Researcher: Which surface of the target does this antibody Fv cover? The target is an LTD domain-containing protein from a Flavobacteriales bacterium.

Target: MNKLYTLTLCIFSVIAFSSCEKCSTCTTTSEDPETFGTVITDEVCGSGRDYDDQIEIYNTANWDCVEND

Starting design: VH: EVQLVESGGGLVQPGGSLRLSCAASGFTFSDYEMHWVRQAPGKGLEWVAGIDPGSGNTYYADSVKGRFTISADTSKNTAYLQMNSLRAEDTAVYYCARTGYDYPKYIKYWGQGTLVTVSS VL: DIQMTQSPSSLSASVGDRVTITCRASQDVFIFLAWYQQKPGKAPKLLISWASILQSGVPSRFSGSGSGTDFTLTISSLQPEDFATYYCQQYLSVPLTFGQGTKVEIK

Modeller: It covers an acidic loop, neighbouring strands, and a helix face beside target Trp63. Numbering is sequential along each chain. All structures and binding effects here are computed, not measured.

Researcher: What does heavy-chain D102Y with light-chain I31L/F32V/Q55E do?

Modeller: Heavy-chain Asp102 hydrogen-bonds to target Ser30, Glu31 and Asp32, while light-chain Ile31 and Phe32 meet target Trp63. Predicted binding is greatly reduced. No reliable pose emerges, leaving the cause unclear.

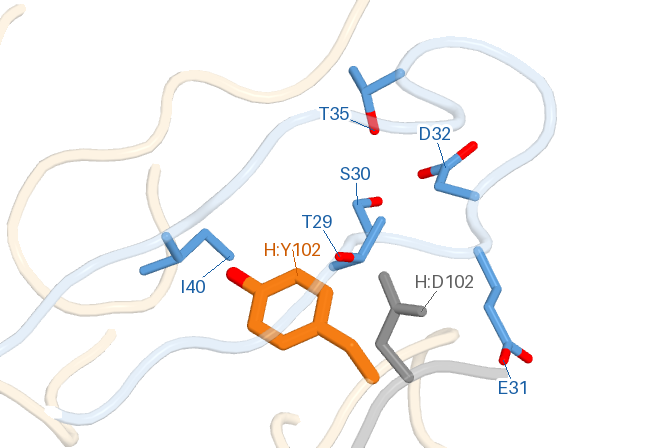
Heavy-chain D102Y, old side chain gray and new orange, with target Ser30, Glu31 and Asp32 in blue. In every panel, a dashed line is a polar contact in that particular model; a bond that most other predictions lack is treated as absent in the text.

Researcher: And light-chain D28H/F30H/S56H/V94T?

Modeller: Light-chain Phe30 lies against target Gln54, Ile57 and Tyr58, and light-chain Ser56 bonds to target Glu34 backbone to backbone. The predicted effect is positive, making this the current lead. Light-chain His30 adds a hydrogen bond to target Tyr58, which may outweigh the lost backbone bond, though no mutation is isolated.

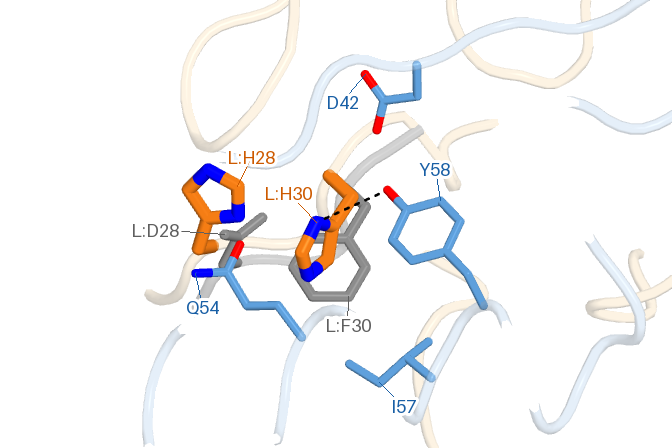
Light-chain F30H/D28H with target Gln54, Ile57 and Tyr58.

Researcher: What about heavy-chain Y101F/D102T/K108S?

Modeller: All three original residues contact the acidic loop, with heavy-chain Lys108 forming a salt bridge to target Glu34. Predicted binding is essentially unchanged, so the lead stays. The bridge goes, but heavy-chain Thr102 hydrogen-bonds to target Glu31 and Asp32, suggesting another small polar residue can serve there.

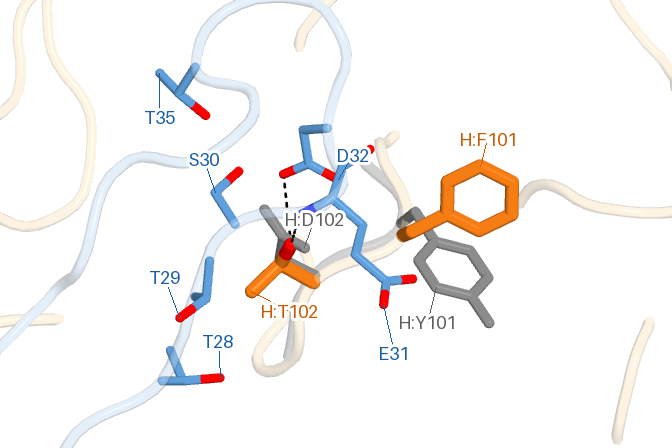
Heavy-chain D102T/Y101F with target Ser30, Glu31 and Asp32.

Researcher: Heavy-chain Y109H with light-chain F32K/W50R?

Modeller: Heavy-chain Tyr109 hydrogen-bonds to target Glu34, and both light-chain rings press against target Trp63. This round is predicted to weaken binding sharply. The pose is uncertain, but charged side chains probably suit that nonpolar patch poorly.

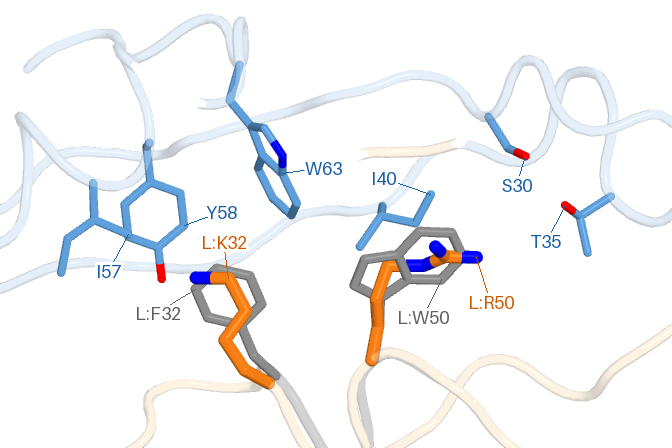
Light-chain F32K/W50R laid onto the earlier pose, with target Ile40, Tyr58 and Trp63.

Researcher: How does heavy-chain Y101F with light-chain H30Y/I31K fare?

Modeller: Heavy-chain Tyr101 touches target Glu31, light-chain His30 bonds to target Tyr58, and light-chain Ile31 meets target Asp42 and Trp63. The variant underperforms badly in silico. Hydrogen bonds to target Tyr58 and Trp63 disappear, and light-chain Lys31 forms no salt bridge. Its charge may be unwelcome beside the tryptophan.

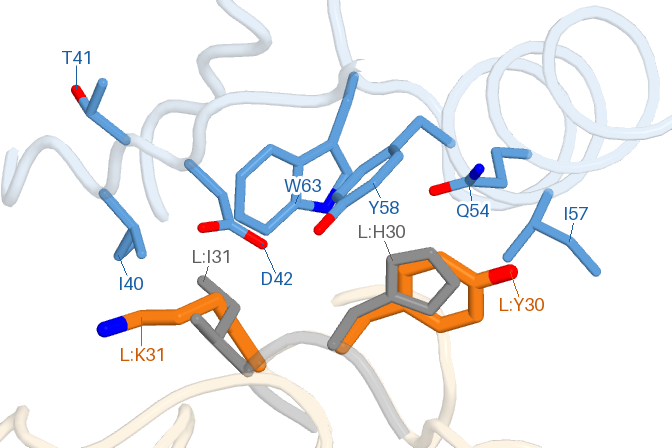
Light-chain H30Y/I31K with target Asp42, Tyr58 and Trp63.

Researcher: And heavy-chain G100N/Y106M with light-chain H28Y/F32W?

Modeller: Only light-chain Phe32 has substantial contacts, with target Tyr58 and Trp63. Predicted binding is reduced. The larger ring also reaches target Ile57, while heavy-chain Tyr103 loses its backbone bond to target Trp63, perhaps because the bulk shifts the fit.

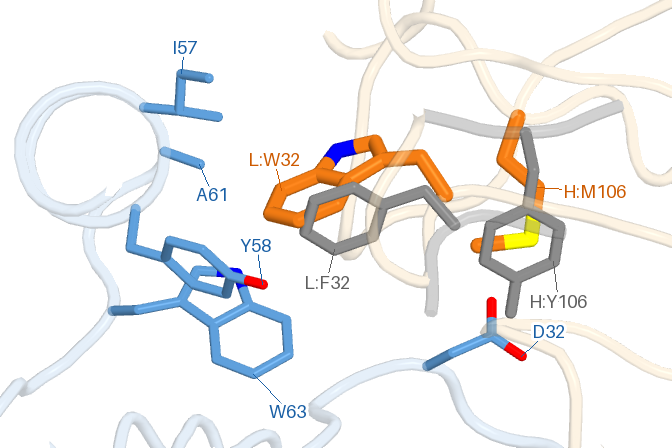
Light-chain F32W and heavy-chain Y106M with target Asp32, Tyr58 and Trp63.

Researcher: What happens with heavy-chain Y101D/D102P/Y109I?

Modeller: Each original residue hydrogen-bonds to the acidic loop. The predicted effect is strongly negative. Heavy-chain Asp101 takes over bonds to target Ser30 and Glu31, but sits near the latter's negative charge. That repulsion and lost bonds to target Glu34 and Trp63 may contribute.

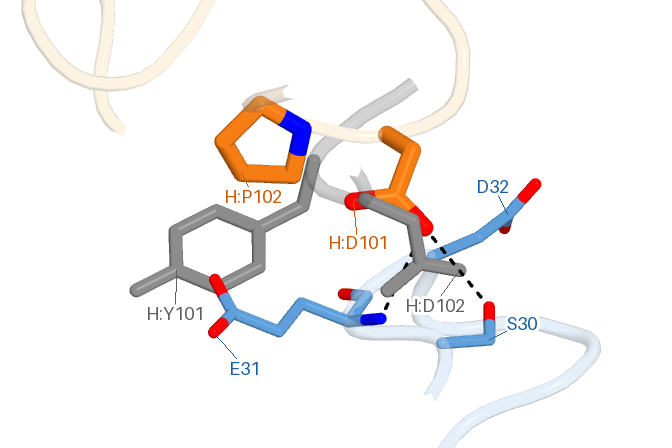
Heavy-chain D102P/Y101D with target Ser30, Glu31 and Asp32, the old binder laid onto the new pose.

Researcher: Heavy-chain Y103G/P104L with light-chain H56F?

Modeller: The heavy-chain pair rests on target Ala61, and light-chain His56 on target Glu34. These mutations are predicted to diminish binding greatly. The phenylalanine keeps its contact, but the heavy-chain pair disengages and its neighbours lose bonds to target Ser30 and Asp32. Adding glycine and removing proline probably loosens CDR-H3.

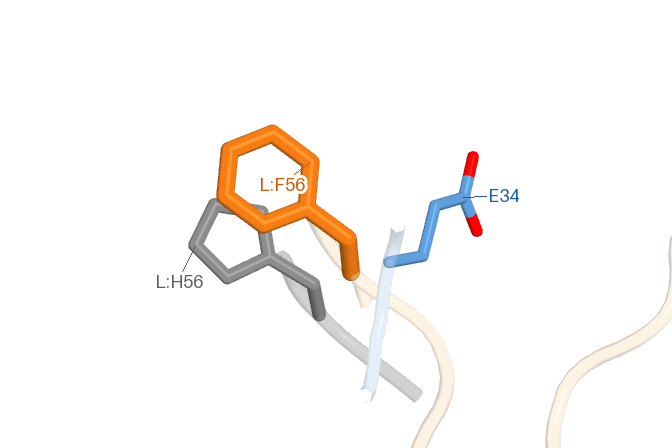
Light-chain H56F with target Glu34.

Researcher: And heavy-chain Y103E/K108P/Y109D?

Modeller: Heavy-chain Tyr103 touches target Ala61 and bonds through its backbone to target Trp63, while the other two engage target Glu34. This variant outperforms in silico and becomes the current lead. Glutamate preserves both contacts, so the ring seems dispensable. The other two let go, while heavy-chain Tyr106 bonds to target Asp32 and light-chain Gln55 meets target Glu34. The loop may settle better, but the contacts don't clearly explain the gain.

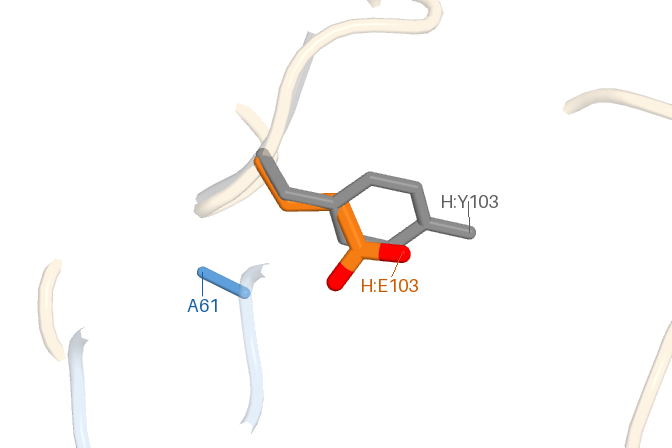
Heavy-chain Y103E with target Ala61.

Researcher: What about heavy-chain D102F/Y106F with light-chain I31M?

Modeller: Both heavy-chain residues hydrogen-bond to the acidic loop, and light-chain Ile31 touches target Asp42. Predicted binding falls steeply, with no dependable pose. Phenylalanine lacks the polar groups of the residues it replaces, a plausible cause.

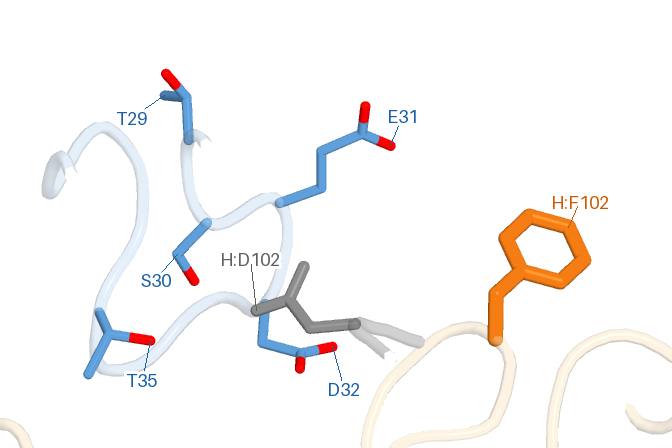
Heavy-chain D102F laid onto the earlier pose, with target Ser30, Glu31 and Asp32.

Researcher: Heavy-chain Y101L/D102K/Y106P with light-chain W50Y?

Modeller: The heavy-chain trio holds the acidic loop, while light-chain Trp50 spans target Thr35, Ile40 and Trp63. The set is predicted to weaken binding greatly. Heavy-chain Lys102 bonds to target Thr28 and Asn62 instead, and the smaller ring loses target Thr35. Local fit may matter more than opposite charge.

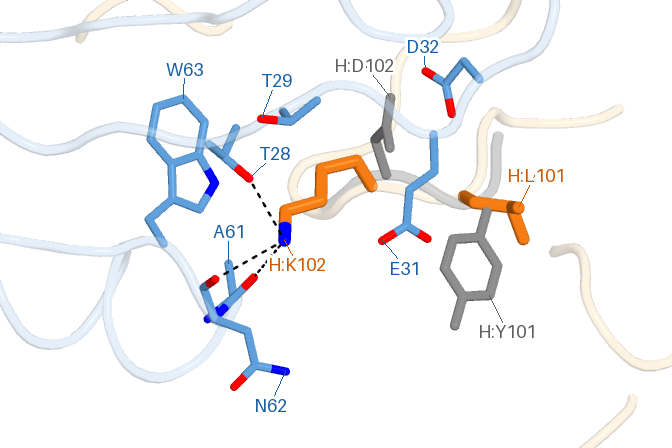
Heavy-chain D102K/Y101L with target Thr28, Glu31, Asp32 and Asn62.

Researcher: How about heavy-chain G100T with light-chain F32D/I53V?

Modeller: The glycine grazes target Asp32, the phenylalanine meets target Tyr58 and Trp63, and the isoleucine touches target Thr35 and Thr38. The predicted effect is heavily negative. No trustworthy pose results, though aspartate is probably a poor partner for those aromatic rings.

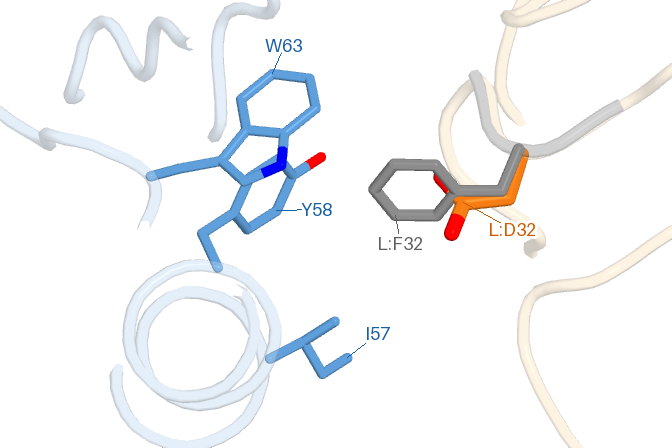
Light-chain F32D laid onto the earlier pose, with target Ile57, Tyr58 and Trp63.

Researcher: And heavy-chain D102K/Y106F with light-chain I53L/L92F?

Modeller: The heavy-chain pair bonds to the acidic loop, and the light-chain pair covers target Thr35, Thr38 and Ile57. This round underperforms by a wide margin in silico. Those light-chain contacts survive, but both heavy-chain residues detach, pointing to their lost hydrogen bonds as the likely cost.

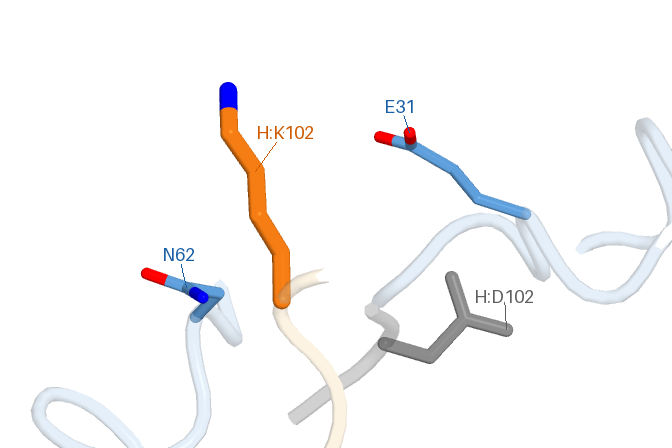
Heavy-chain D102K with target Glu31 and Asn62, the old binder laid onto the new pose.

Researcher: What does heavy-chain Y106M/D109Y with light-chain L54N do?

Modeller: Heavy-chain Tyr106 bonds to target Asp32, heavy-chain Asp109 has no stable contact, and light-chain Leu54 brushes target Glu34 and Thr35. The combination is predicted to strengthen binding and becomes the current lead. The hydrogen bond goes and the new residues at most graze the target, so contacts don't explain it.

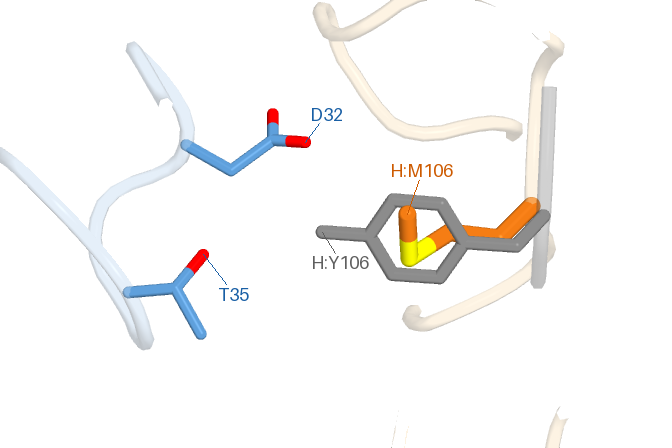
Heavy-chain Y106M with target Asp32 and Thr35.

Researcher: Light-chain H30Y/N54L/H56S?

Modeller: The histidines bond to target Tyr58 and Glu34, and the asparagine skims target Thr35. Predicted binding is about the same, and the lead stays. Light-chain Tyr30 trades its hydrogen bond for contact with target Ile57, possibly an even exchange, while serine keeps the backbone bond to target Glu34.

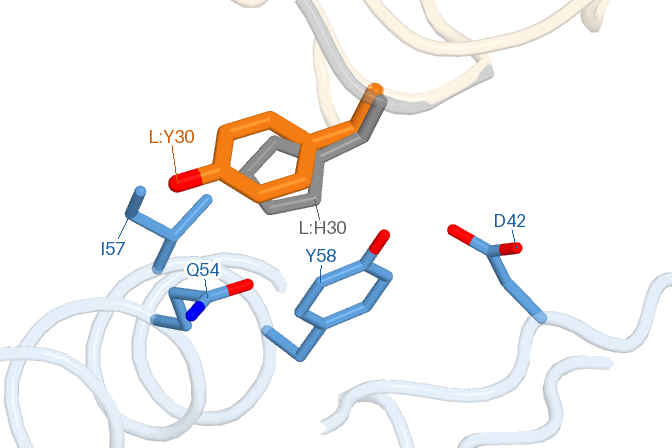
Light-chain H30Y with target Gln54, Ile57 and Tyr58.

Researcher: And heavy-chain D102Y with light-chain I31V/F32Y?

Modeller: Heavy-chain Asp102 bonds to target Ser30, Glu31 and Asp32, and the light-chain pair covers target Asp42, Tyr58 and Trp63. Predicted binding is much reduced. Heavy-chain Tyr102 only grazes target Glu31, and light-chain Tyr32 swaps ring packing for a hydrogen bond to target Trp63. Either loss could be responsible.

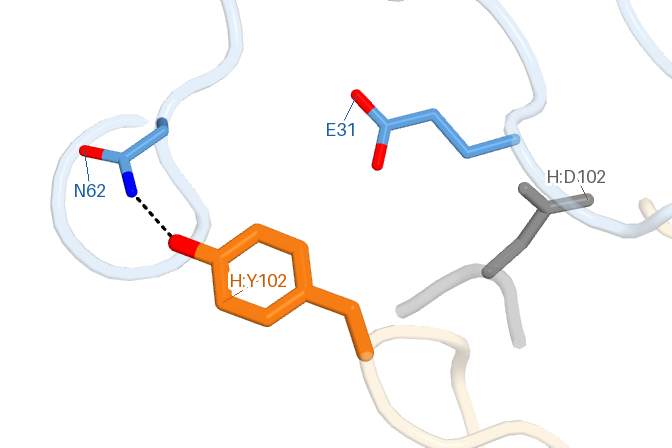
Heavy-chain D102Y with target Glu31 and Asn62, the old binder laid onto the new pose.

Researcher: Which design comes out best?

Modeller: The current lead, with heavy-chain Y103E/Y106M/K108P and light-chain D28H/F30H/L54N/S56H/V94T, far outperforms the start in silico.

Its sequence is: VH: EVQLVESGGGLVQPGGSLRLSCAASGFTFSDYEMHWVRQAPGKGLEWVAGIDPGSGNTYYADSVKGRFTISADTSKNTAYLQMNSLRAEDTAVYYCARTGYDEPKMIPYWGQGTLVTVSS VL: DIQMTQSPSSLSASVGDRVTITCRASQHVHIFLAWYQQKPGKAPKLLISWASINQHGVPSRFSGSGSGTDFTLTISSLQPEDFATYYCQQYLSTPLTFGQGTKVEIK

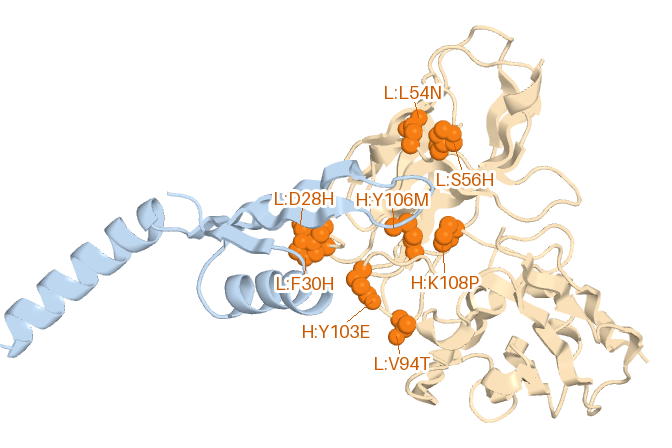
The final complex, target pale blue and binder pale orange, with side chains differing from the start as orange spheres.

Researcher: So what does this target want from a binder?

Modeller: At the acidic loop, the predictions favor a small hydrogen-bonding residue at heavy-chain 102: aspartate, despite nearby target Asp32, or possibly threonine. Heavy-chain 101 and 103 flank it with backbone bonds to target Asp32 and Trp63, and allow some side-chain variation.

Around target Ile40, Tyr58 and Trp63, they favor light-chain Phe32 and Trp50, with nonpolar light-chain Ile31 alongside. Light-chain 30 suits histidine or tyrosine against the helix, and light-chain 56 can make its backbone bond as histidine or serine.

Since mutations come in groups, individual blame is inferred. Still, the predictions argue against aromatics, lysine or proline at heavy-chain 102, charges at light-chain 31, 32 or 50, and loosening CDR-H3 at heavy-chain 103 and 104.